The starting design is a 91-residue minibinder that lays its second and third helices across a patch of strands on the target, bacterial 2-C-methyl-D-erythritol 2,4-cyclodiphosphate synthase.

Target sequence: MRTGLGYDLHRLVRGKKLMMGGVHIPFKKGEKAHSDGDVLLHAITDALLGACGMGDIGEFFPPSDKKWKDANSSELLSTVWERISEAGWKIQNIDCVIIIEEPKILPFREEIRKSIAGILKIEKEQIFIKAKTGEGIGIIGRGKAVAALASCLIFCRHTQE

Starting binder sequence: GGEDEPSDAELEAMKKEVRALLKEIKRLAKKYKGQQVVDNADRQAKKVQKDFDEMEAEEPELSKAEAGLLLKLFIIVLQAMLNVIEADLNQ

The two are predicted to dock like this:
């Protein structure tokens, strides 16, 4: 069995959609990024790539490569997962922490779990999501950034399993 | 009001902790280069290093509360990376 860890951070700005785990969350701000800025999907992508020794998202999808222009984070994750699955890897579980001051993520947690499970073609019970805030400090409550941390446990089907 | 805002001394202590954690992960990355868990943590720590440098470059525009929150986040992430490395290396 192998573990991987992924981290991502984006600023939140007005006029962008807030994307979390492939789900559009209604809010006045969204991630500032060249992609759709889905911080959670990026963290999961890096965790999976790291666990299987296949690098990170920047190595797979260089910002200079026009092939990936306009691709959303769900498409990037699906592409990565197809390659990892073809190499024989399976997901045991994925554990996630979302850090965002506003909006509250808890009401969307089940929708996010279903979305990620759909992308990865796994059961939603294999995906665990925790949400934390910036501890209620007023200036932070204006949502200037969002972060995600993801860990995964993967295994390879082999006669020893 | 302005409760729970970190002092200048508390901010500086957190910055020192971030730098120490980055240095330790970099040290382990050099020592165990080529091991999957270490290489993964090194890549993620480089992303944290970039975000930390950007935060420091923008610090005159950040409130103490904003800087404190970002520094706490960096510490949590880096400590998690170090813990995963240590657990895997002790196998």
């Amino acid at each position: 069995m192998r573990t991987g860890l992924g981290y991502d951070l984006h600023r939140l700005v007005r006029g962008k959609k807030l994307m979390m785990g492939g789900v559009h969350i209604p809010f006045k701000k969204g991630e500032k990024a060249h992609s759709d800025g889905d911080v959670l999907l990026h963290a999961i992508t890096d965790a999976l790539l790291g666990a299987c020794g296949m690098g990170d998202i920047g190595e797979f999808f260089p910002p200079s490569d026009k092939k990936w222009k306009d691709a959303n984070s769900s498409e990037l994750l699906s592409t990565v997962w197809e390659r990892i699955s073809e190499a024989g890897w399976k997901i045991q579980n994925i554990d996630c922490v979302i850090i965002i001051e506003e909006p509250k993520i808890l009401p969307f947690r089940e929708e996010i779990r279903k979305s990620i499970a759909g992308i990865l073609k796994i059961e939603k019970e294999q995906i665990f999501i925790k949400a934390k805030t910036g501890e209620g400090i007023g200036i932070i409550g204006r949502g200037k950034a969002v972060a995600a941390l993801a860990s995964c446990l993967i295994f390879c089907r082999h006669t020893q399993e | 009001g302005g409760e729970d805002e970190p002092s200048d001394a508390e901010l500086e202590a957190m910055k020192k902790e971030v730098r120490a954690l980055l240095k330790e992960i970099k040290r382990l990355a050099k020592k165990y280069k080529g091991q999957q868990v270490v290489d993964n943590a090194d890549r993620q720590a480089k992303k944290v290093q970039k975000d930390f440098d950007e935060m420091e470059a923008e610090e005159p525009e950040l409130s103490k509360a904003e800087a404190g929150l970002l520094l706490k986040l960096f510490i949590i992430v880096l400590q998690a990376m170090l813990n995963v490395i240590e657990a895997d290396l002790n196998q």

Helix 2 supplies most of the polar contacts: binder Gln36, Asn40, Gln44 and Lys47 hydrogen-bond to the target's backbone along Thr3, Leu5 and Tyr7. Helix 3 rests mostly nonpolar side chains on target Leu5, Tyr7, Leu9 and Ile99. Every structure and binding outcome here is computed, not measured.

## Round 1: Asp51 to Leu

Q: Binder Asp51, on helix 2, hydrogen-bonds to target Tyr7 and rests against Leu9. True or false: swapping it for Leu weakens predicted binding.

A: True, it becomes weaker, and the complex cannot be modelled reliably. Leu is similar in size but cannot accept a hydrogen bond, which suggests that the polar link to Tyr7 matters.

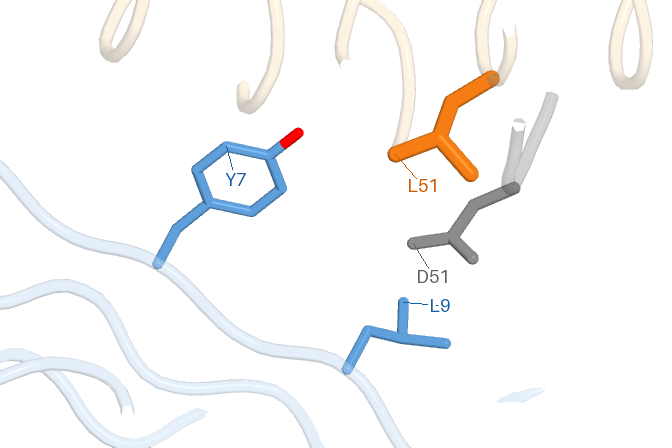
Asp51 to Leu, with the old side chain in gray, the new one in orange, and target Tyr7 and Leu9 in blue. These views use one predicted model apiece and draw its polar contacts as dashes; the description keeps to bonds found in a majority of the models.

## Round 2: Leu73 to Arg

Q: Binder Leu73, on helix 3, lies against target Ile99 and Ala147. What is Arg likely to do to binding?

A: It is predicted to diminish it, and no dependable binding arrangement emerges. A long, charged side chain probably fits poorly against this nonpolar patch.

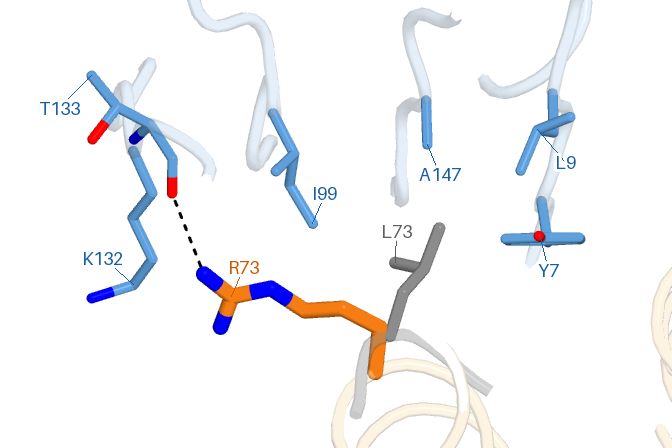
Leu73 to Arg, near target Ile99, Lys132 and Ala147.

## Round 3: Val84 to Leu

Q: Binder Val84, on helix 3, only grazes target Thr3. Suppose it becomes Leu: what happens to binding?

A: Predicted binding decreases, and the starting design remains the current lead. The variant's placement is uncertain, and so slight an original contact does not explain the loss.

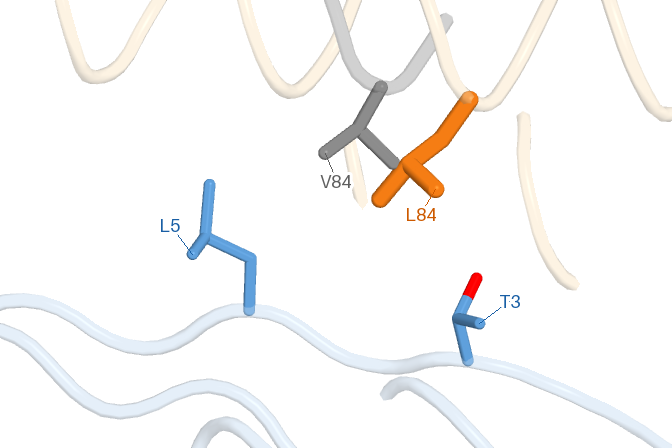
Val84 to Leu, beside target Thr3 and Leu5.

## Round 4: Ala80 to Lys

Q: Binder Ala80, on helix 3, scarcely reaches target Leu5 and Leu149. Does Lys weaken or strengthen the binder's grip?

A: It greatly strengthens the predicted grip, and this variant becomes the current lead. Lys80 lies along target Leu5 and hydrogen-bonds to Ser151. Elsewhere, binder Arg43 gains a salt bridge to target Asp56, and binder Asp51 settles against target Tyr7. Lysine's carbon chain may fill space that Ala leaves empty while carrying its amine to a polar partner.

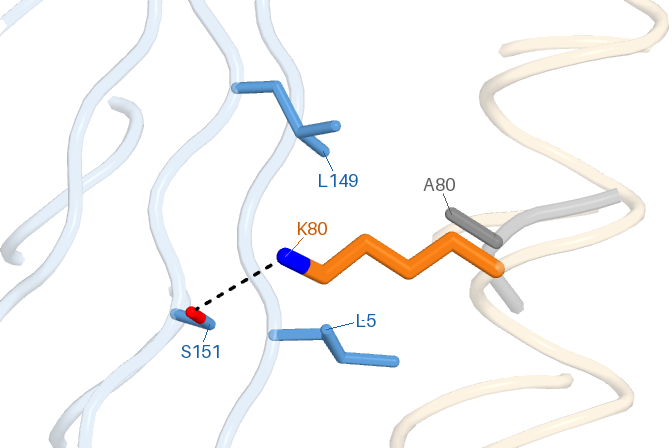
Ala80 to Lys, with target Leu5, Leu149 and Ser151.

## Round 5: Lys80 to Leu

Q: Binder Lys80 now touches target Leu5 and bonds to Ser151. How would binding shift with Leu in its place?

A: It is predicted to weaken sharply, so Lys stays. No trustworthy complex results. Leu could offer nonpolar contact, so the loss suggests that lysine's reach or charged tip is important.

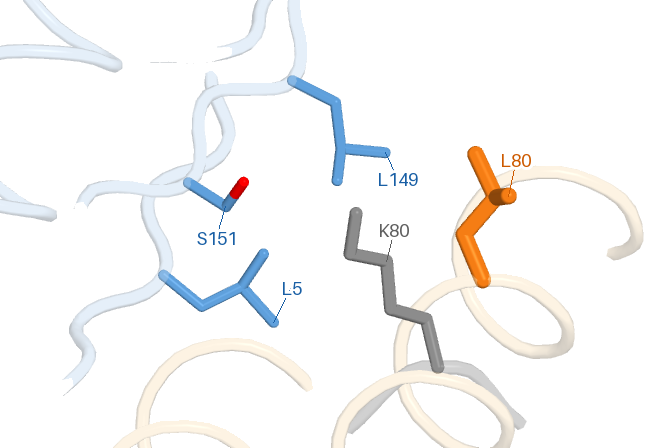
Lys80 to Leu, with target Leu5, Leu149 and Ser151.

## Round 6: Lys47 to Trp

Q: Binder Lys47, on helix 2, leans on target Tyr7, bonds to its backbone and forms a salt bridge with Asp46. True or false: Trp here weakens predicted binding.

A: True, by a wide margin, and the binder's position becomes doubtful. Trp cannot replace the salt bridge, and its rigid rings probably crowd this polar site.

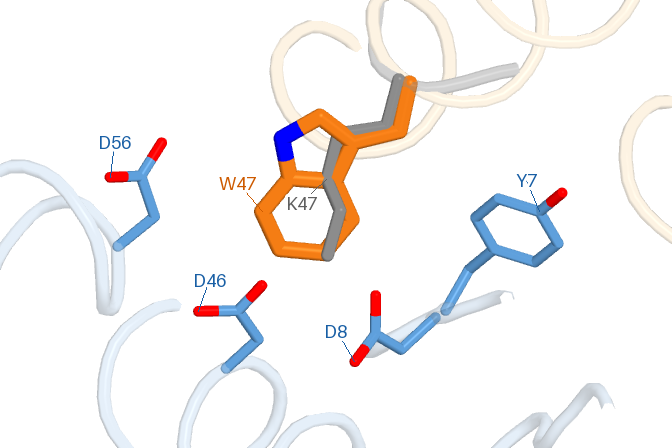
Lys47 to Trp, overlaid on the earlier design's pose, with target Tyr7, Asp8, Asp46 and Asp56.

## Round 7: Val48 to Leu

Q: Binder Val48, on helix 2, sits against target Tyr7. What is Leu likely to do to binding?

A: Likely nothing: the prediction is about the same, and the lead keeps Val. Leu48 touches the same tyrosine, so either aliphatic side chain appears to serve.

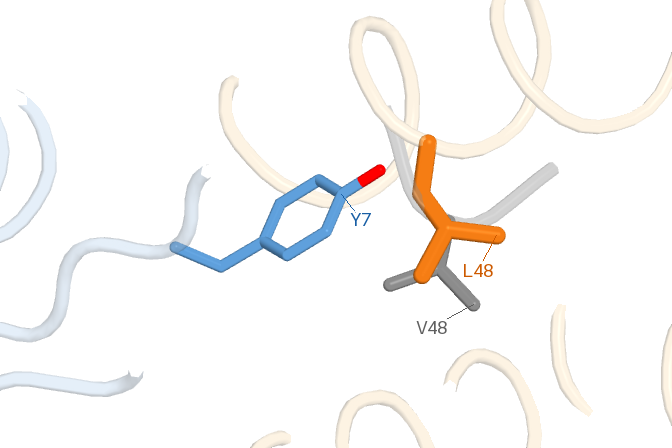
Val48 to Leu, beside target Tyr7.

## Round 8: Lys80 to His

Q: Suppose His replaces binder Lys80, which contacts target Leu5 and Ser151. What happens to binding?

A: Predicted binding falls steeply, with no reliable docking. His can form hydrogen bonds, but it is shorter, stiffer and mostly uncharged. With Ala, Leu and His all trailing Lys, the position seems to favor length combined with a positive tip.

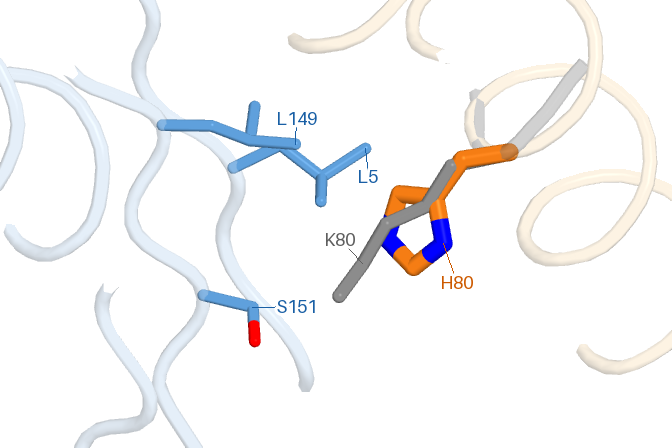
Lys80 to His, overlaid on the earlier design's pose, with target Leu5, Leu149 and Ser151.

## Round 9: Glu66 to Tyr

Q: In the current lead, binder Glu66 on helix 3 touches Arg142 in a target loop. Does Tyr weaken or strengthen the grip?

A: It weakens the predicted grip. Tyr66 hydrogen-bonds to target Tyr7 and meets Leu9 and Ile140, but the binder shifts. Despite some new contacts elsewhere, binder Gln36 loses its bonds to the backbone of target Thr3 and Gly50, along with its contact with Ala51. The local gain plausibly costs more at the other end of the interface.

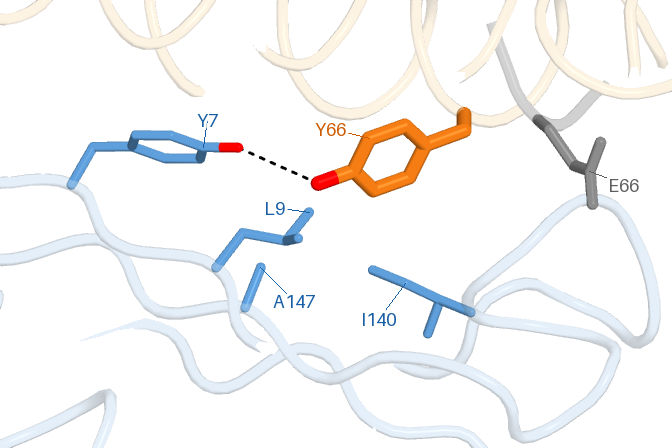
Glu66 to Tyr, with the old binder overlaid on the new pose, near target Tyr7, Leu9 and Ile140.

## Round 10: Val37 to Asn

Q: Binder Val37, on helix 2, just brushes target Thr3. How would binding shift with Asn there?

A: It is predicted to weaken greatly, leaving no well-defined complex. The contacts do not explain this, though Asn is a poor helix former and might disturb its neighbors, binder Gln36 and Asn40.

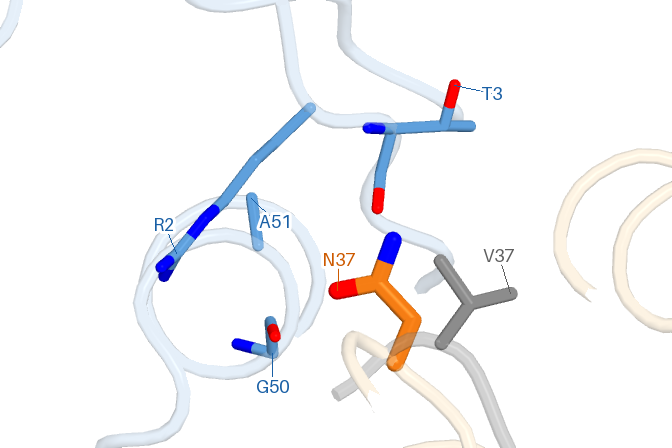
Val37 to Asn, overlaid on the earlier design's pose, with target Arg2, Thr3, Gly50 and Ala51.

## Round 11: Arg43 to Tyr

Q: Binder Arg43, on helix 2, covers target Gly55 and forms salt bridges with Asp56 and Glu59. True or false: Tyr here weakens predicted binding.

A: True, it becomes much weaker, and the binder cannot be placed with confidence. This acidic edge of the target probably needs a positive partner, which Tyr cannot be.

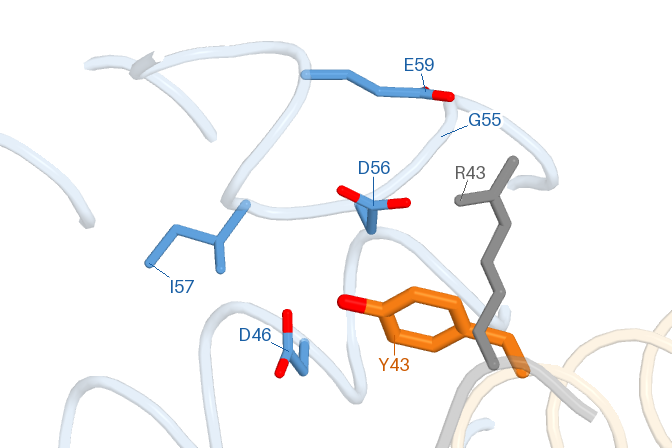
Arg43 to Tyr, near target Gly55, Asp56 and Glu59.

## Round 12: Phe74 to Met

Q: Binder Phe74, on helix 3, has only a glancing contact with target Tyr7 in the current lead. What is Met likely to do to binding?

A: It is expected to diminish it severely, and the modelled arrangement is unreliable. The direct contact is too light to account for this; the ring may help hold the binder's own helices in place.

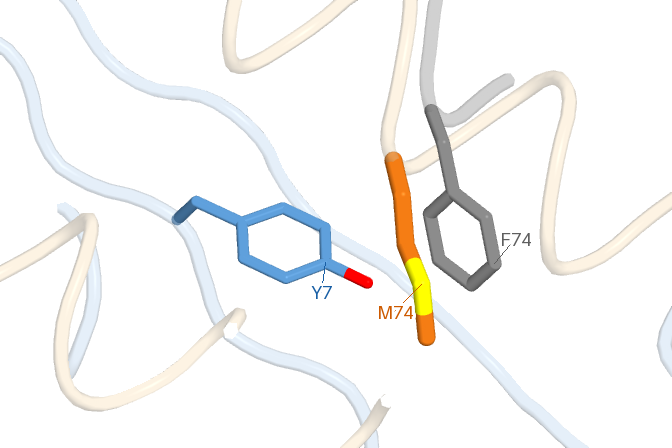
Phe74 to Met, beside target Tyr7.

## Round 13: Leu73 to Ala

Q: Binder Leu73 still rests on target Ile99 and Ala147. If it becomes Ala, what happens to binding?

A: Predicted binding increases, and Ala73 joins Lys80 in the current lead. Ala73 touches only Ile99. Binder Val37 and Asn40 gain contact with target Thr3 and Leu5 respectively, and binder Glu66 forms a salt bridge with target Lys144, although Lys80 slips off target Leu5. A small side chain may let the helices seat better, which also fits the poor result with Arg.

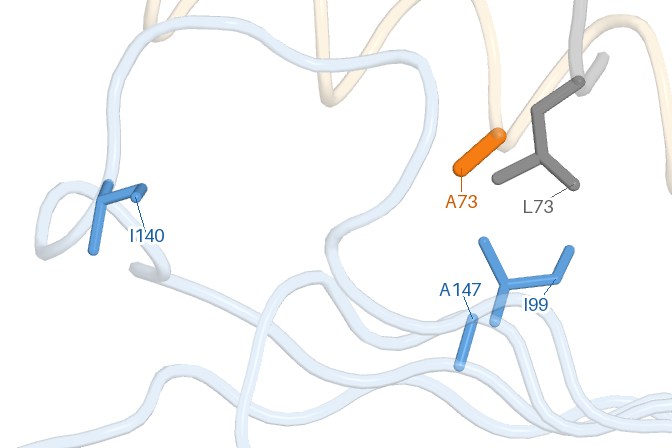
Leu73 to Ala, with target Ile99, Ile140 and Ala147.

## Round 14: Gln44 to Lys

Q: Binder Gln44, on helix 2, nestles against target Leu5, Gly6 and Asp46, hydrogen-bonding to Asp46 and the Tyr7 backbone. Does Lys weaken or strengthen the grip?

A: It greatly weakens the predicted grip, and no credible complex forms. Lys might seem suited to the nearby Asp46, but it only donates hydrogen bonds. The site probably relies on an amide that can both donate and accept.

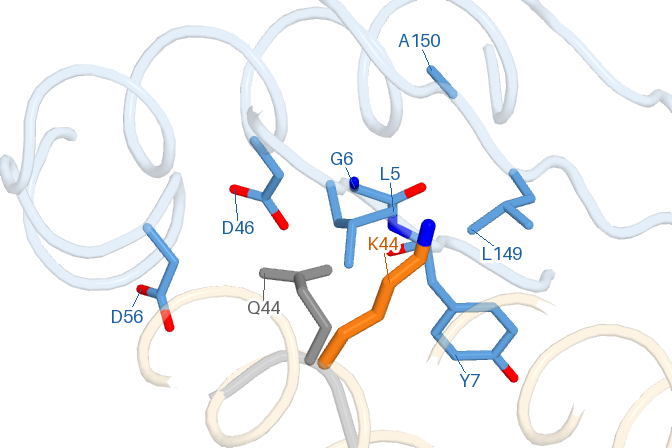
Gln44 to Lys, overlaid on the earlier design's pose, with target Leu5, Gly6, Tyr7 and Asp46.

## Round 15: Leu69 to Trp

Q: Binder Leu69, on helix 3, touches target Glu101. How would binding shift if the binder took on Trp here?

A: It is predicted to strengthen, and the current lead now carries Trp69, Ala73 and Lys80. Trp69 spreads across target Ile99, Ile100, Gly134 and Ala145. Its broad rings likely bury a nonpolar surface that Leu does not cover.

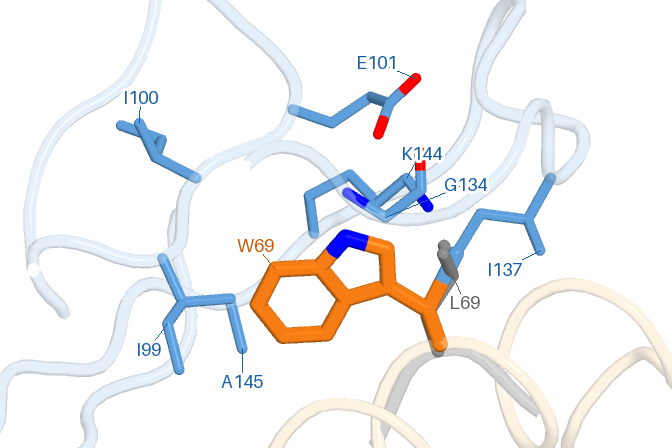
Leu69 to Trp, with target Ile99, Ile100, Glu101, Gly134 and Ala145.

## Round 16: Met55 to Trp

Q: Binder Met55, on helix 2, hardly meets target Arg11. True or false: Trp here weakens predicted binding.

A: False; it barely shifts, and the lead keeps Met. Trp55 lies against target Arg11 and Ala145, and binder Met14 reaches target Ile139. Added contact at this edge apparently brings little benefit.

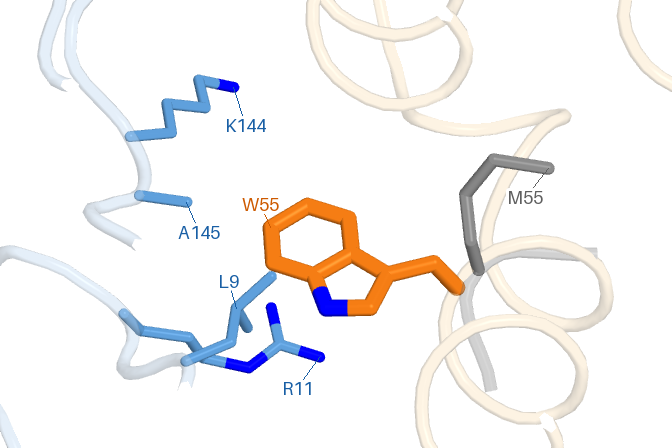
Met55 to Trp, with target Leu9, Arg11, Lys144 and Ala145.

## Round 17: Leu70 to Glu

Q: Binder Leu70, on helix 3, skims target Leu9, Arg11 and Ala145. What is Glu likely to do to binding?

A: It is predicted to diminish it greatly, with the binder's placement left unresolved. Despite the nearby Arg11, the likely problem is a charge partly buried in nonpolar surroundings.

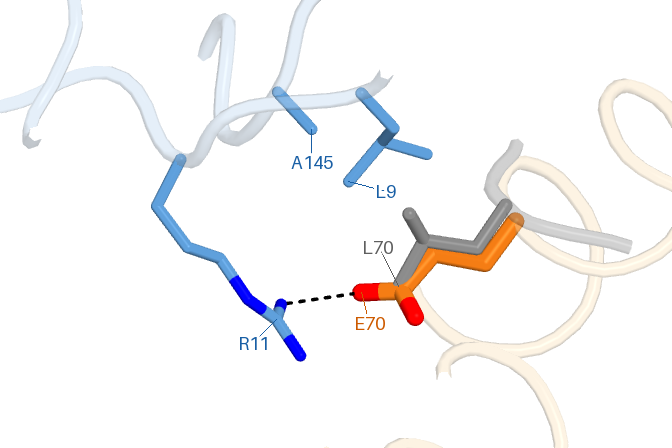
Leu70 to Glu, with target Leu9, Arg11 and Ala145.

## Round 18: Val84 to Met

Q: In the current lead, binder Val84 rests on target Leu5. Suppose it becomes Met: what happens to binding?

A: Predicted binding stays about level, so Val is retained. Met84 touches target Leu5 and Ser151. The binder gains contacts with target Ile137 and Ile139, while its Asn40 stops resting against Leu5. Flexible Met may fit where branched Leu does not, but those swaps are made on different leads, so the comparison is loose.

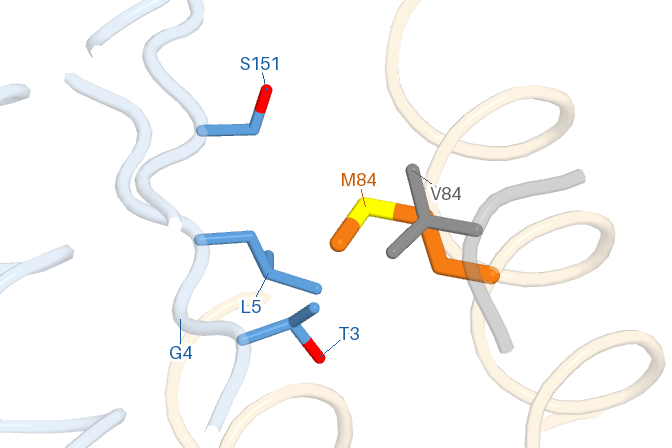
Val84 to Met, with target Thr3, Gly4, Leu5 and Ser151.

## The resulting design

The best design overall carries Leu69 to Trp, Leu73 to Ala and Ala80 to Lys, and is predicted to bind far better than the start.

Final binder sequence: GGEDEPSDAELEAMKKEVRALLKEIKRLAKKYKGQQVVDNADRQAKKVQKDFDEMEAEEPELSKAEAGWLLKAFIIVLQKMLNVIEADLNQ

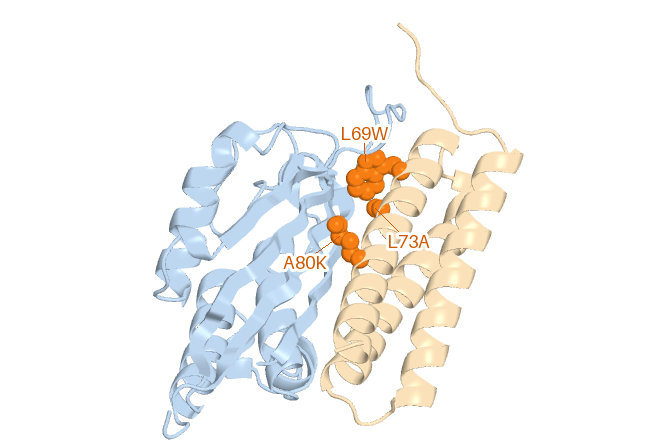
The whole final complex, with the target in pale blue, the binder in pale orange and the side chains that differ from the start as orange spheres.

On binder helix 2, the predictions favor a polar face. Amides at 36, 40 and 44 bond to the target's strand backbone, Arg43 and Lys47 pair with target Glu59 and Asp46, and Asp51 bonds to target Tyr7.

On helix 3, they favor side chains sized to the target's nonpolar surface: a broad aromatic at 69, a small residue at 73, and hydrophobic ones at 76, 77, 81 and 84. Lys is the best residue tried at 80, though the reason is unsettled. In the final model it rests on target Leu149, close to the like charge of Lys130, without its earlier bond to Ser151.

The predictions tolerate Leu48, Trp55 and Met84 in the binder without rewarding them. They disfavor disrupting the polar contacts of helix 2, placing Glu at 70 or Arg at 73, and gaining local contact by shifting the whole binder, as Tyr66 does. They also favor keeping binder Val37, Leu70 and Phe74, whose light contact with the target does not make them safe to replace.